Designing a minibinder for D-ribulose-phosphate-3 epimerase

How does a small protein grip a surface where greasy side chains lie scattered among charged and polar ones? It has to cover the nonpolar patches while leaving nearby charges with either water or a partner. That is the problem at this glutamate-rich site on D-ribulose-phosphate-3 epimerase from Pasteurellaceae. All structures and binding effects here are a model's predictions, plausible but unmeasured.

The target sequence: MNNDLLIQELKQQNLSVGILASPWLEFNQVLNILKTHKLNILHFDVADGNFSPLFTVGSIAIKQFSQDYFKDIHLMVNNQQGVVEDCIRNGANLITLQLENRIYLRETLQWIRTQYNTYKSNEYSVLAGLSLFPETELSLLGEYIDDVDVIQLLTLNPISGKKFDVKIISNRIQELWSIFGDELDNKIISVDGAMTLEMANYLSENCRVNWFVSGSALFKADLSYNLQSWEKVKNNFH

The starting binder, with 70 residues and three helices: SDALRQAYFERFVEATQALREEGAEDEDSPFYRIKNGLGPLSPEDRQEIIDAYREAEPQILAEAREEVAQ

A model of the two together, with the target as the first chain:
Amino acid sequence: MNNDLLIQELKQQNLSVGILASPWLEFNQVLNILKTHKLNILHFDVADGNFSPLFTVGSIAIKQFSQDYFKDIHLMVNNQQGVVEDCIRNGANLITLQLENRIYLRETLQWIRTQYNTYKSNEYSVLAGLSLFPETELSLLGEYIDDVDVIQLLTLNPISGKKFDVKIISNRIQELWSIFGDELDNKIISVDGAMTLEMANYLSENCRVNWFVSGSALFKADLSYNLQSWEKVKNNFH
Amino acid sequence: SDALRQAYFERFVEATQALREEGAEDEDSPFYRIKNGLGPLSPEDRQEIIDAYREAEPQILAEAREEVAQ
Repeated sequence: MNNDLLIQELKQQNLSVGILASPWLEFNQVLNILKTHKLNILHFDVADGNFSPLFTVGSIAIKQFSQDYFKDIHLMVNNQQGVVEDCIRNGANLITLQLENRIYLRETLQWIRTQYNTYKSNEYSVLAGLSLFPETELSLLGEYIDDVDVIQLLTLNPISGKKFDVKIISNRIQELWSIFGDELDNKIISVDGAMTLEMANYLSENCRVNWFVSGSALFKADLSYNLQSWEKVKNNFH
Repeated sequence: SDALRQAYFERFVEATQALREEGAEDEDSPFYRIKNGLGPLSPEDRQEIIDAYREAEPQILAEAREEVAQ
């Protein structure tokens, strides 16, 4: 299938949901609530302690969710090549690598885009992305810009835990557009890391951004209430 | 190793920021264009930046290795 239409559809869904932050024994209830809000992008962090202090369940979690969901994978691992293969085998639709893990990075990004998985009864090439720590220079993307569909800007450094003010993140998004211009029109610009409604409101009102990733903040207290509040953020994208 | 990767990353960030600050003093450099929002950068401008970062990597790695060995 043509990925241009897929990317356009994905840009209309402005929230990627960190599903593994939800209560695992209640996945069916959580998924039903997401469905009523027309949310079907599920975000998975796969980490081995090398680019984040967290250890996660790994790629096997991906296959637990049906092909009706778009599986958005963020890899924070030392062995990117081996883990990429496992993620694709388990049904990943998007794999975002860390730019800071540069060994074989271009080749791995290119290989991802030669692979195919199903989403909503159609087969698509797997999308490739790059994630950057807040301190990483955006101009480094120039080496890889033709090999990625998604650019993810983190709001914090997962290793140090250092968080960055929303105005700094806003300036990074503006700089990204200044460097690459129209080449970004066919890409998804994603922001991830301790995402609050206040931050998302500010960025969606002031920046050319497509996605927010939210996990634990979304599942605190009442999911339905939080998703109603997120619908207001979604309206800023028009 | 994890310690070497962390030391390399921190030094890489410092070195790339320094190159950007130094390069931005020259109105003809792509670093000046980034700082002043005078984009988008041409492929040639991007390659100049990439080359500058690649040229710095061996020294960054050597310094990171020395730090971890202490």

Each variant is made from the current lead, the best design so far, and compared with it.

Would p.Arg5Asp + p.Phe12Tyr help or hurt the predicted interaction?

Hurt, and badly, so the starting design stays. In the binder's first helix, Arg5 hydrogen-bonds to target Asn50 and Asn78 and rests against target Phe51, while binder Phe12 covers target Leu140. The variant cannot be placed reliably. A short acid may lack the reach, and a hydroxyl may suit a greasy patch poorly, but neither change is tested alone.

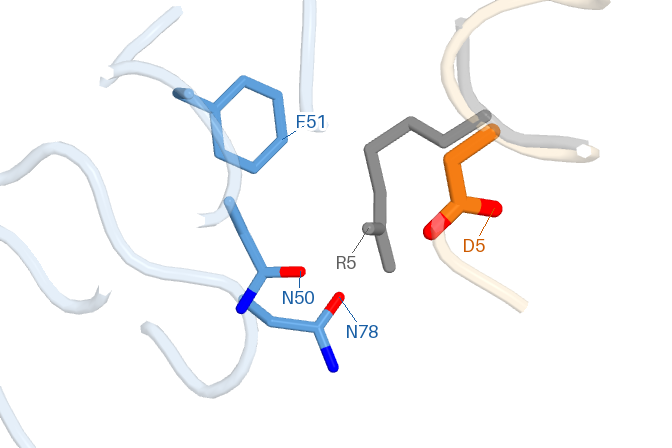
The p.Arg5Asp change laid onto the earlier design's pose, with the old side chain gray, the new one orange, and target Asn50, Phe51 and Asn78 blue. Dashes in these pictures mark polar contacts in a single prediction; the discussion ignores those that don't recur across predictions.

If you tried p.Arg5Gln + p.Gln17Arg, what would you anticipate for binding?

A predicted improvement, and both changes carry forward. Binder Gln5 keeps the contact with target Phe51 and the hydrogen bond to target Asn78, though not the one to Asn50. Binder Arg17, like the glutamine before it, only grazes target Glu135 and Glu137. Its charge may complement those acids, although the contacts do not establish this.

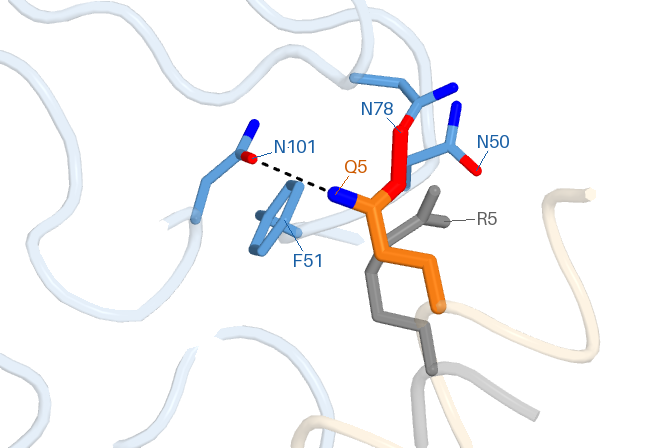
The p.Arg5Gln change beside target Asn50, Phe51, Asn78 and Asn101.

Does p.Phe9Trp + p.Arg20Leu reduce how well the binder is expected to hold on?

Yes, greatly, and the pair is dropped. In the current lead, Phe9 lies against target Glu100 and Phe133, and binder Arg20 forms salt bridges with target Glu137 and Glu175. No dependable arrangement emerges for the variant. The larger ring may crowd its site, or leucine may sit poorly among acids.

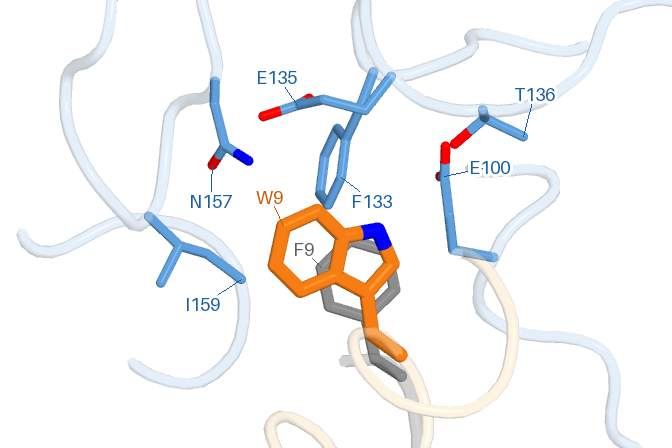
The p.Phe9Trp change among target Glu100, Phe133, Glu135 and Ile159.

In short, what is the expected effect of p.Val13Ile?

It is expected to enhance binding, and it joins the current lead. On the binder's first helix, Val13 touches target Glu135; isoleucine keeps that contact and also reaches target Thr136. The extra carbon probably fills spare room against this target loop while preserving the branched shape.

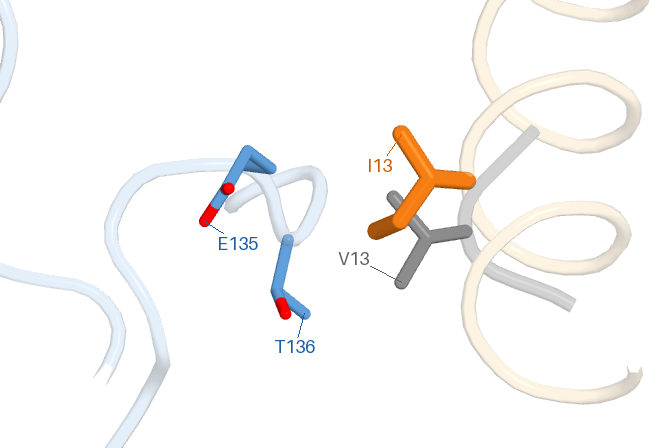
The p.Val13Ile change beside target Glu135 and Thr136.

What is the predicted effect of p.Gln5Ala + p.Pro58Gln on binding?

Negative, so neither is kept. Binder Gln5 leans on target Phe51, whereas alanine finds no lasting partner. Position 58, in the binder's third helix, has no stable target contact with either residue. Shortening residue 5 is thus the likelier cause, and the decline comes even though binder Arg54 no longer sits near the like charge of target Arg102.

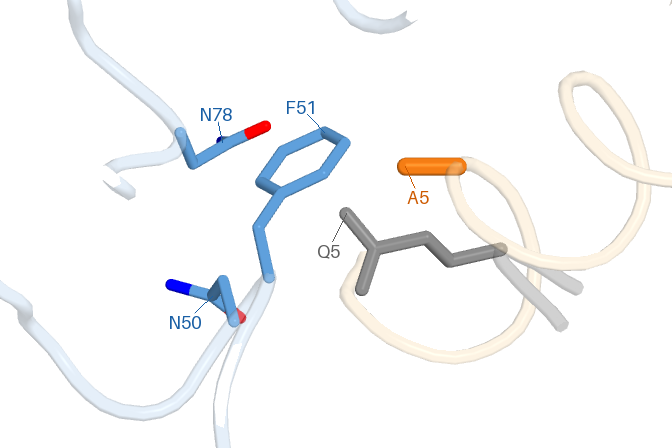
The p.Gln5Ala change near target Asn50, Phe51 and Asn78.

With p.Phe12Met + p.Leu41Gln + p.Arg54Ala, does the modelled binder become less sticky?

Yes, much less in the model, and the current lead stands. Binder Phe12 meets target Arg102 and Leu140. Leu41, in a binder loop, lies against target Ile179, their backbones hydrogen-bonded. Binder Arg54 forms a salt bridge with target Glu143 and a hydrogen bond with target Tyr144. The variant alters all these sites and has no trustworthy placement, so the blame cannot be divided.

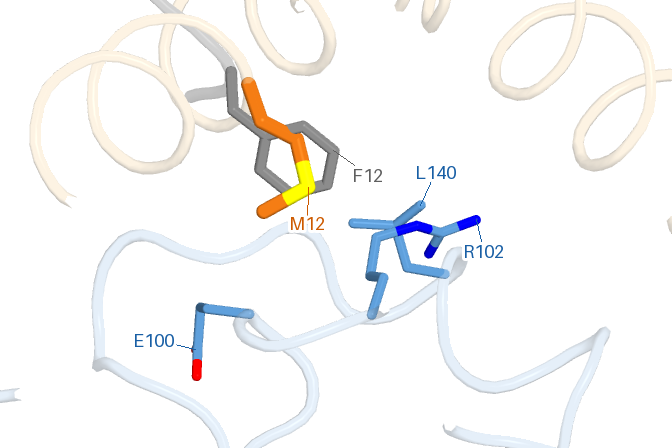
The p.Phe12Met change among target Glu100, Arg102 and Leu140.

Would p.Phe12Val + p.Arg46Trp + p.Tyr53Glu help or hurt the computed interaction?

Hurt, severely, and all are discarded. In the binder's third helix, Arg46 pairs with target Glu183 and touches target Gly142 and Ile145, while binder Tyr53 hydrogen-bonds to target Ser139 and covers target Leu140. Where the variant would sit is uncertain. Losing a salt bridge and the binder's rings around target Leu140 could be costly, as could adding an acid opposite an acidic surface.

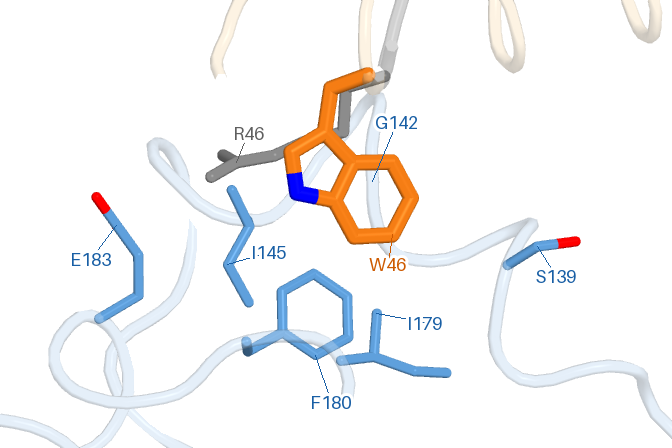
The p.Arg46Trp change near target Gly142, Ile145, Phe180 and Glu183.

What outcome would you anticipate from p.Gln5Leu + p.Ile49Tyr + p.Ile50Gln?

A steep decline in predicted binding, so nothing carries forward. The current lead sets Gln5 against target Phe51, Ile49 against target Ser139, and Ile50 against target Gly142 and Glu143. The variant yields no convincing complex. Glycine lets helices approach closely, so added bulk or polarity nearby may spoil the fit, though losing the binder's amide at position 5 could also matter.

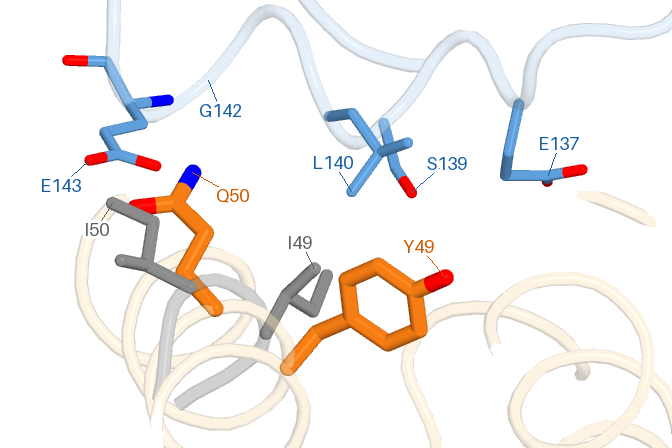
The p.Ile49Tyr + p.Ile50Gln changes facing target Ser139, Leu140, Gly142 and Glu143.

Does p.Asp2Ile + p.Leu41Tyr loosen the binder's predicted hold?

Yes, and the pair is set aside. Binder Ile2 settles against target Asn50, which aspartate only brushes. Binder Tyr41 preserves the backbone hydrogen bond and contact with target Ile179, and adds target Ser139 and Phe180. These gains do not explain the decline: touching more of the target need not mean fitting it better.

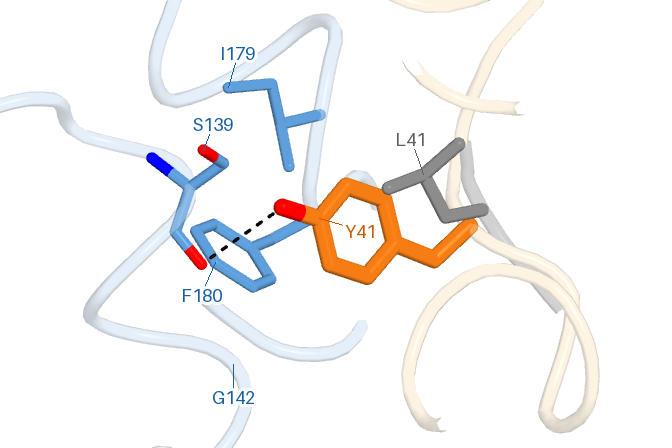
The p.Leu41Tyr change beside target Ser139, Gly142, Ile179 and Phe180.

Briefly, what is p.Asp2Tyr + p.Ala15Gly expected to do?

It is expected to strengthen binding, and this variant becomes the current lead. Binder Tyr2 trades a faint contact with target Asn50 for faint ones with target Gly49, Ser52, Pro53 and Ile159. Binder position 15 has no steady partner before or after. Elsewhere, binder Gln6 now meets target Ile159 and binder Glu57 nestles against target Arg102, so the benefit may be indirect.

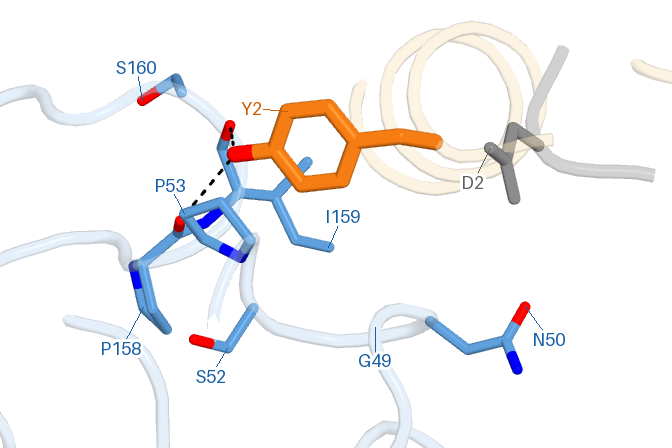
The p.Asp2Tyr change near target Gly49, Asn50, Ser52, Pro53 and Ile159.

What is the computed effect of p.Arg20Ala on binding?

Negative, strongly so, and the current lead is unchanged. Binder Ala20 still touches target Glu137 but cannot form arginine's salt bridge. Binder Arg17 gains a hydrogen bond to the backbone of target Glu135, yet binder Arg54 loses its bond to target Tyr144, and binder Glu57 sits less snugly against target Arg102. In this background, the cost may come from the missing charge pair, the distant shifts, or both.

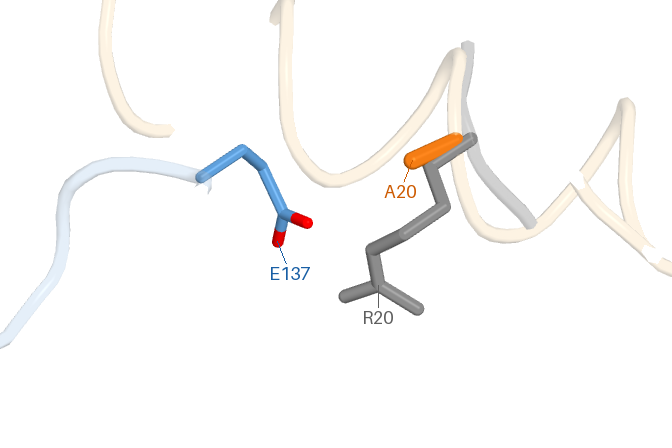
The p.Arg20Ala change opposite target Glu137.

With p.Gly15Phe + p.Tyr53Phe, is the binder predicted to become less sticky?

Yes, far less, and both are dropped. Binder Phe15, like glycine, makes no lasting target contact. Binder Phe53 still covers target Leu140 and now meets target Glu137, but loses the contact and hydrogen bond with target Ser139. Contacts along the first helix shift too, with binder Phe12 leaving target Arg102. The missing hydroxyl is a reasonable suspect, though it is not isolated.

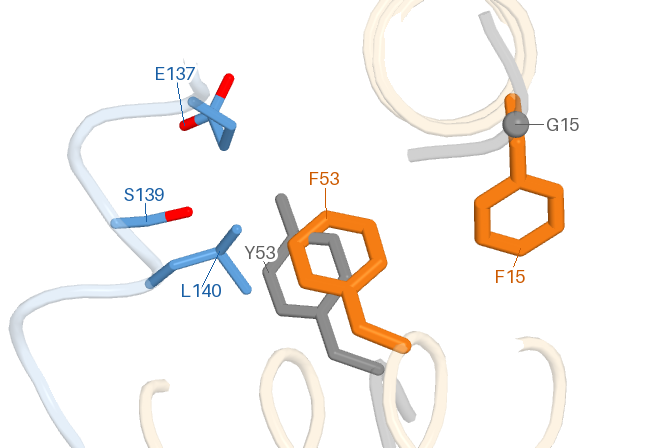
The p.Gly15Phe + p.Tyr53Phe changes with target Glu137, Ser139 and Leu140.

Would p.Arg54Thr + p.Glu57Asp help or hurt the modelled interaction?

Hurt, by a wide margin, so neither stays. Binder Asp57 retains the salt bridge to target Arg102 but lacks glutamate's close fit against it. Binder Thr54 merely skims that arginine, giving up the salt bridge to target Glu143 and the hydrogen bond to target Tyr144. Relief from like-charge repulsion apparently cannot repay what these shorter side chains lose.

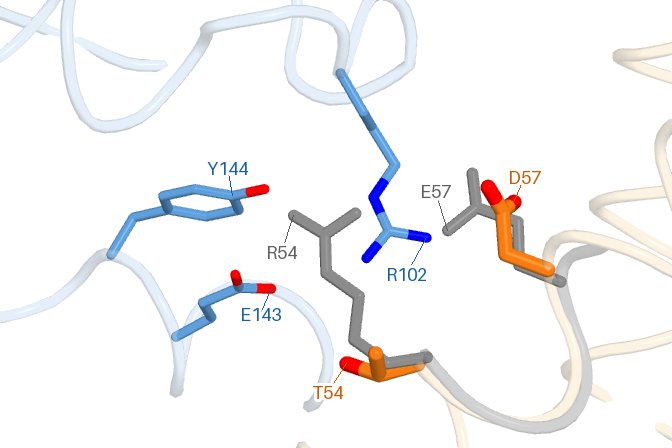
The p.Arg54Thr + p.Glu57Asp changes facing target Arg102, Glu143 and Tyr144.

If you tried p.Tyr2Asp + p.Ala7Val + p.Glu10Arg, what would you anticipate?

An improvement in predicted binding, and all three enter the current lead. The restored binder Asp2 again brushes target Asn50, while binder positions 7 and 10 have no stable target contacts before or after. Binder Gln5 shifts from target Asn50 to Asn78, and binder Phe9 from target Phe133 to Phe51. Replacing an acid with a base may suit this acidic site at a distance, but the contacts offer no clear explanation.

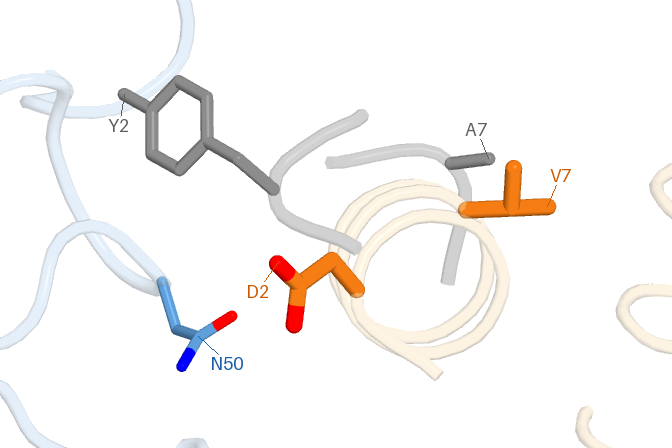
The p.Tyr2Asp + p.Ala7Val changes with target Asn50, the old binder laid onto the new pose.

Does p.Arg20Ala + p.Ile49Val reduce the binder's expected hold?

No, the predicted hold becomes firmer, and both are kept. Binder Ala20 again touches target Glu137 without a salt bridge, and binder Val49 draws back from target Ser139. Binder Phe12 and Ile13 both gain contact with target Glu100, suggesting that the first helix settles differently. Since p.Arg20Ala alone fares badly in an earlier lead, its effect seems to depend on binder Val49, the intervening changes, or both.

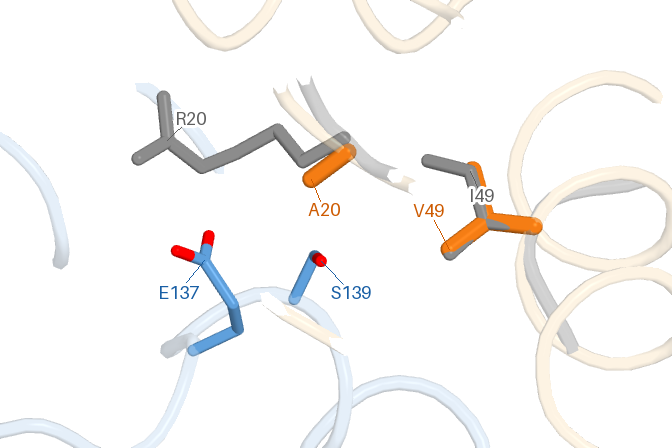
The p.Arg20Ala + p.Ile49Val changes beside target Glu137 and Ser139.

Which design comes out best overall?

This last variant, whose interface is confidently modelled and whose predicted binding is far better than at the start. It carries p.Arg5Gln + p.Ala7Val + p.Glu10Arg + p.Val13Ile + p.Ala15Gly + p.Gln17Arg + p.Arg20Ala + p.Ile49Val.

Its sequence: SDALQQVYFRRFIEGTRALAEEGAEDEDSPFYRIKNGLGPLSPEDRQEVIDAYREAEPQILAEAREEVAQ

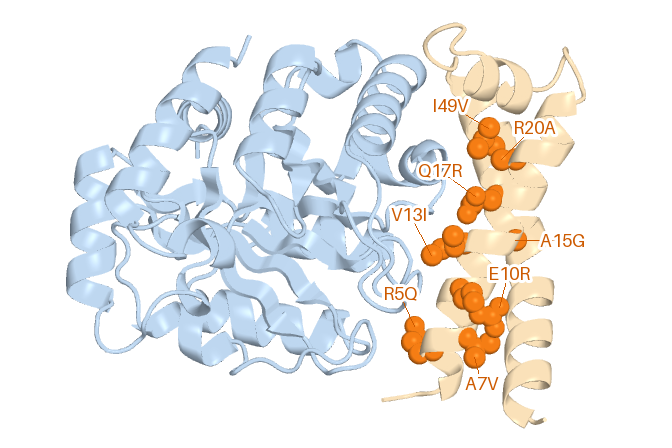
The whole final complex, with the target pale blue, the binder pale orange, and side chains that differ from the start as orange spheres.

What does this target want from a binder?

On the binder's first helix, the predictions favor glutamines at 5 and 6 against target Asn78 and Asn50, then a nonpolar face of Phe9, Phe12 and Ile13 spanning target Phe51, Glu100, Phe133 and Leu140. Binder Ile13 is the only gain traced to a single change. Further along, binder Ile34 and Leu41 cover target Ile179.

On the third helix, they favor nonpolar Ile50 over target Gly142, tyrosine at 53 for target Ser139, and long charged side chains: binder Arg46, Arg54 and Glu57 pair with target Glu183, Glu143 and Arg102, respectively.

The predictions disfavor variants that shorten binder residues 54 and 57, replace Phe12 or Tyr53, or put bigger aromatic side chains at 9, 41, 46 or 49, although all of that evidence comes from combined changes. Binder position 20 accepts alanine in one setting and not in another, so a salt bridge there is best judged together with the rest of the design.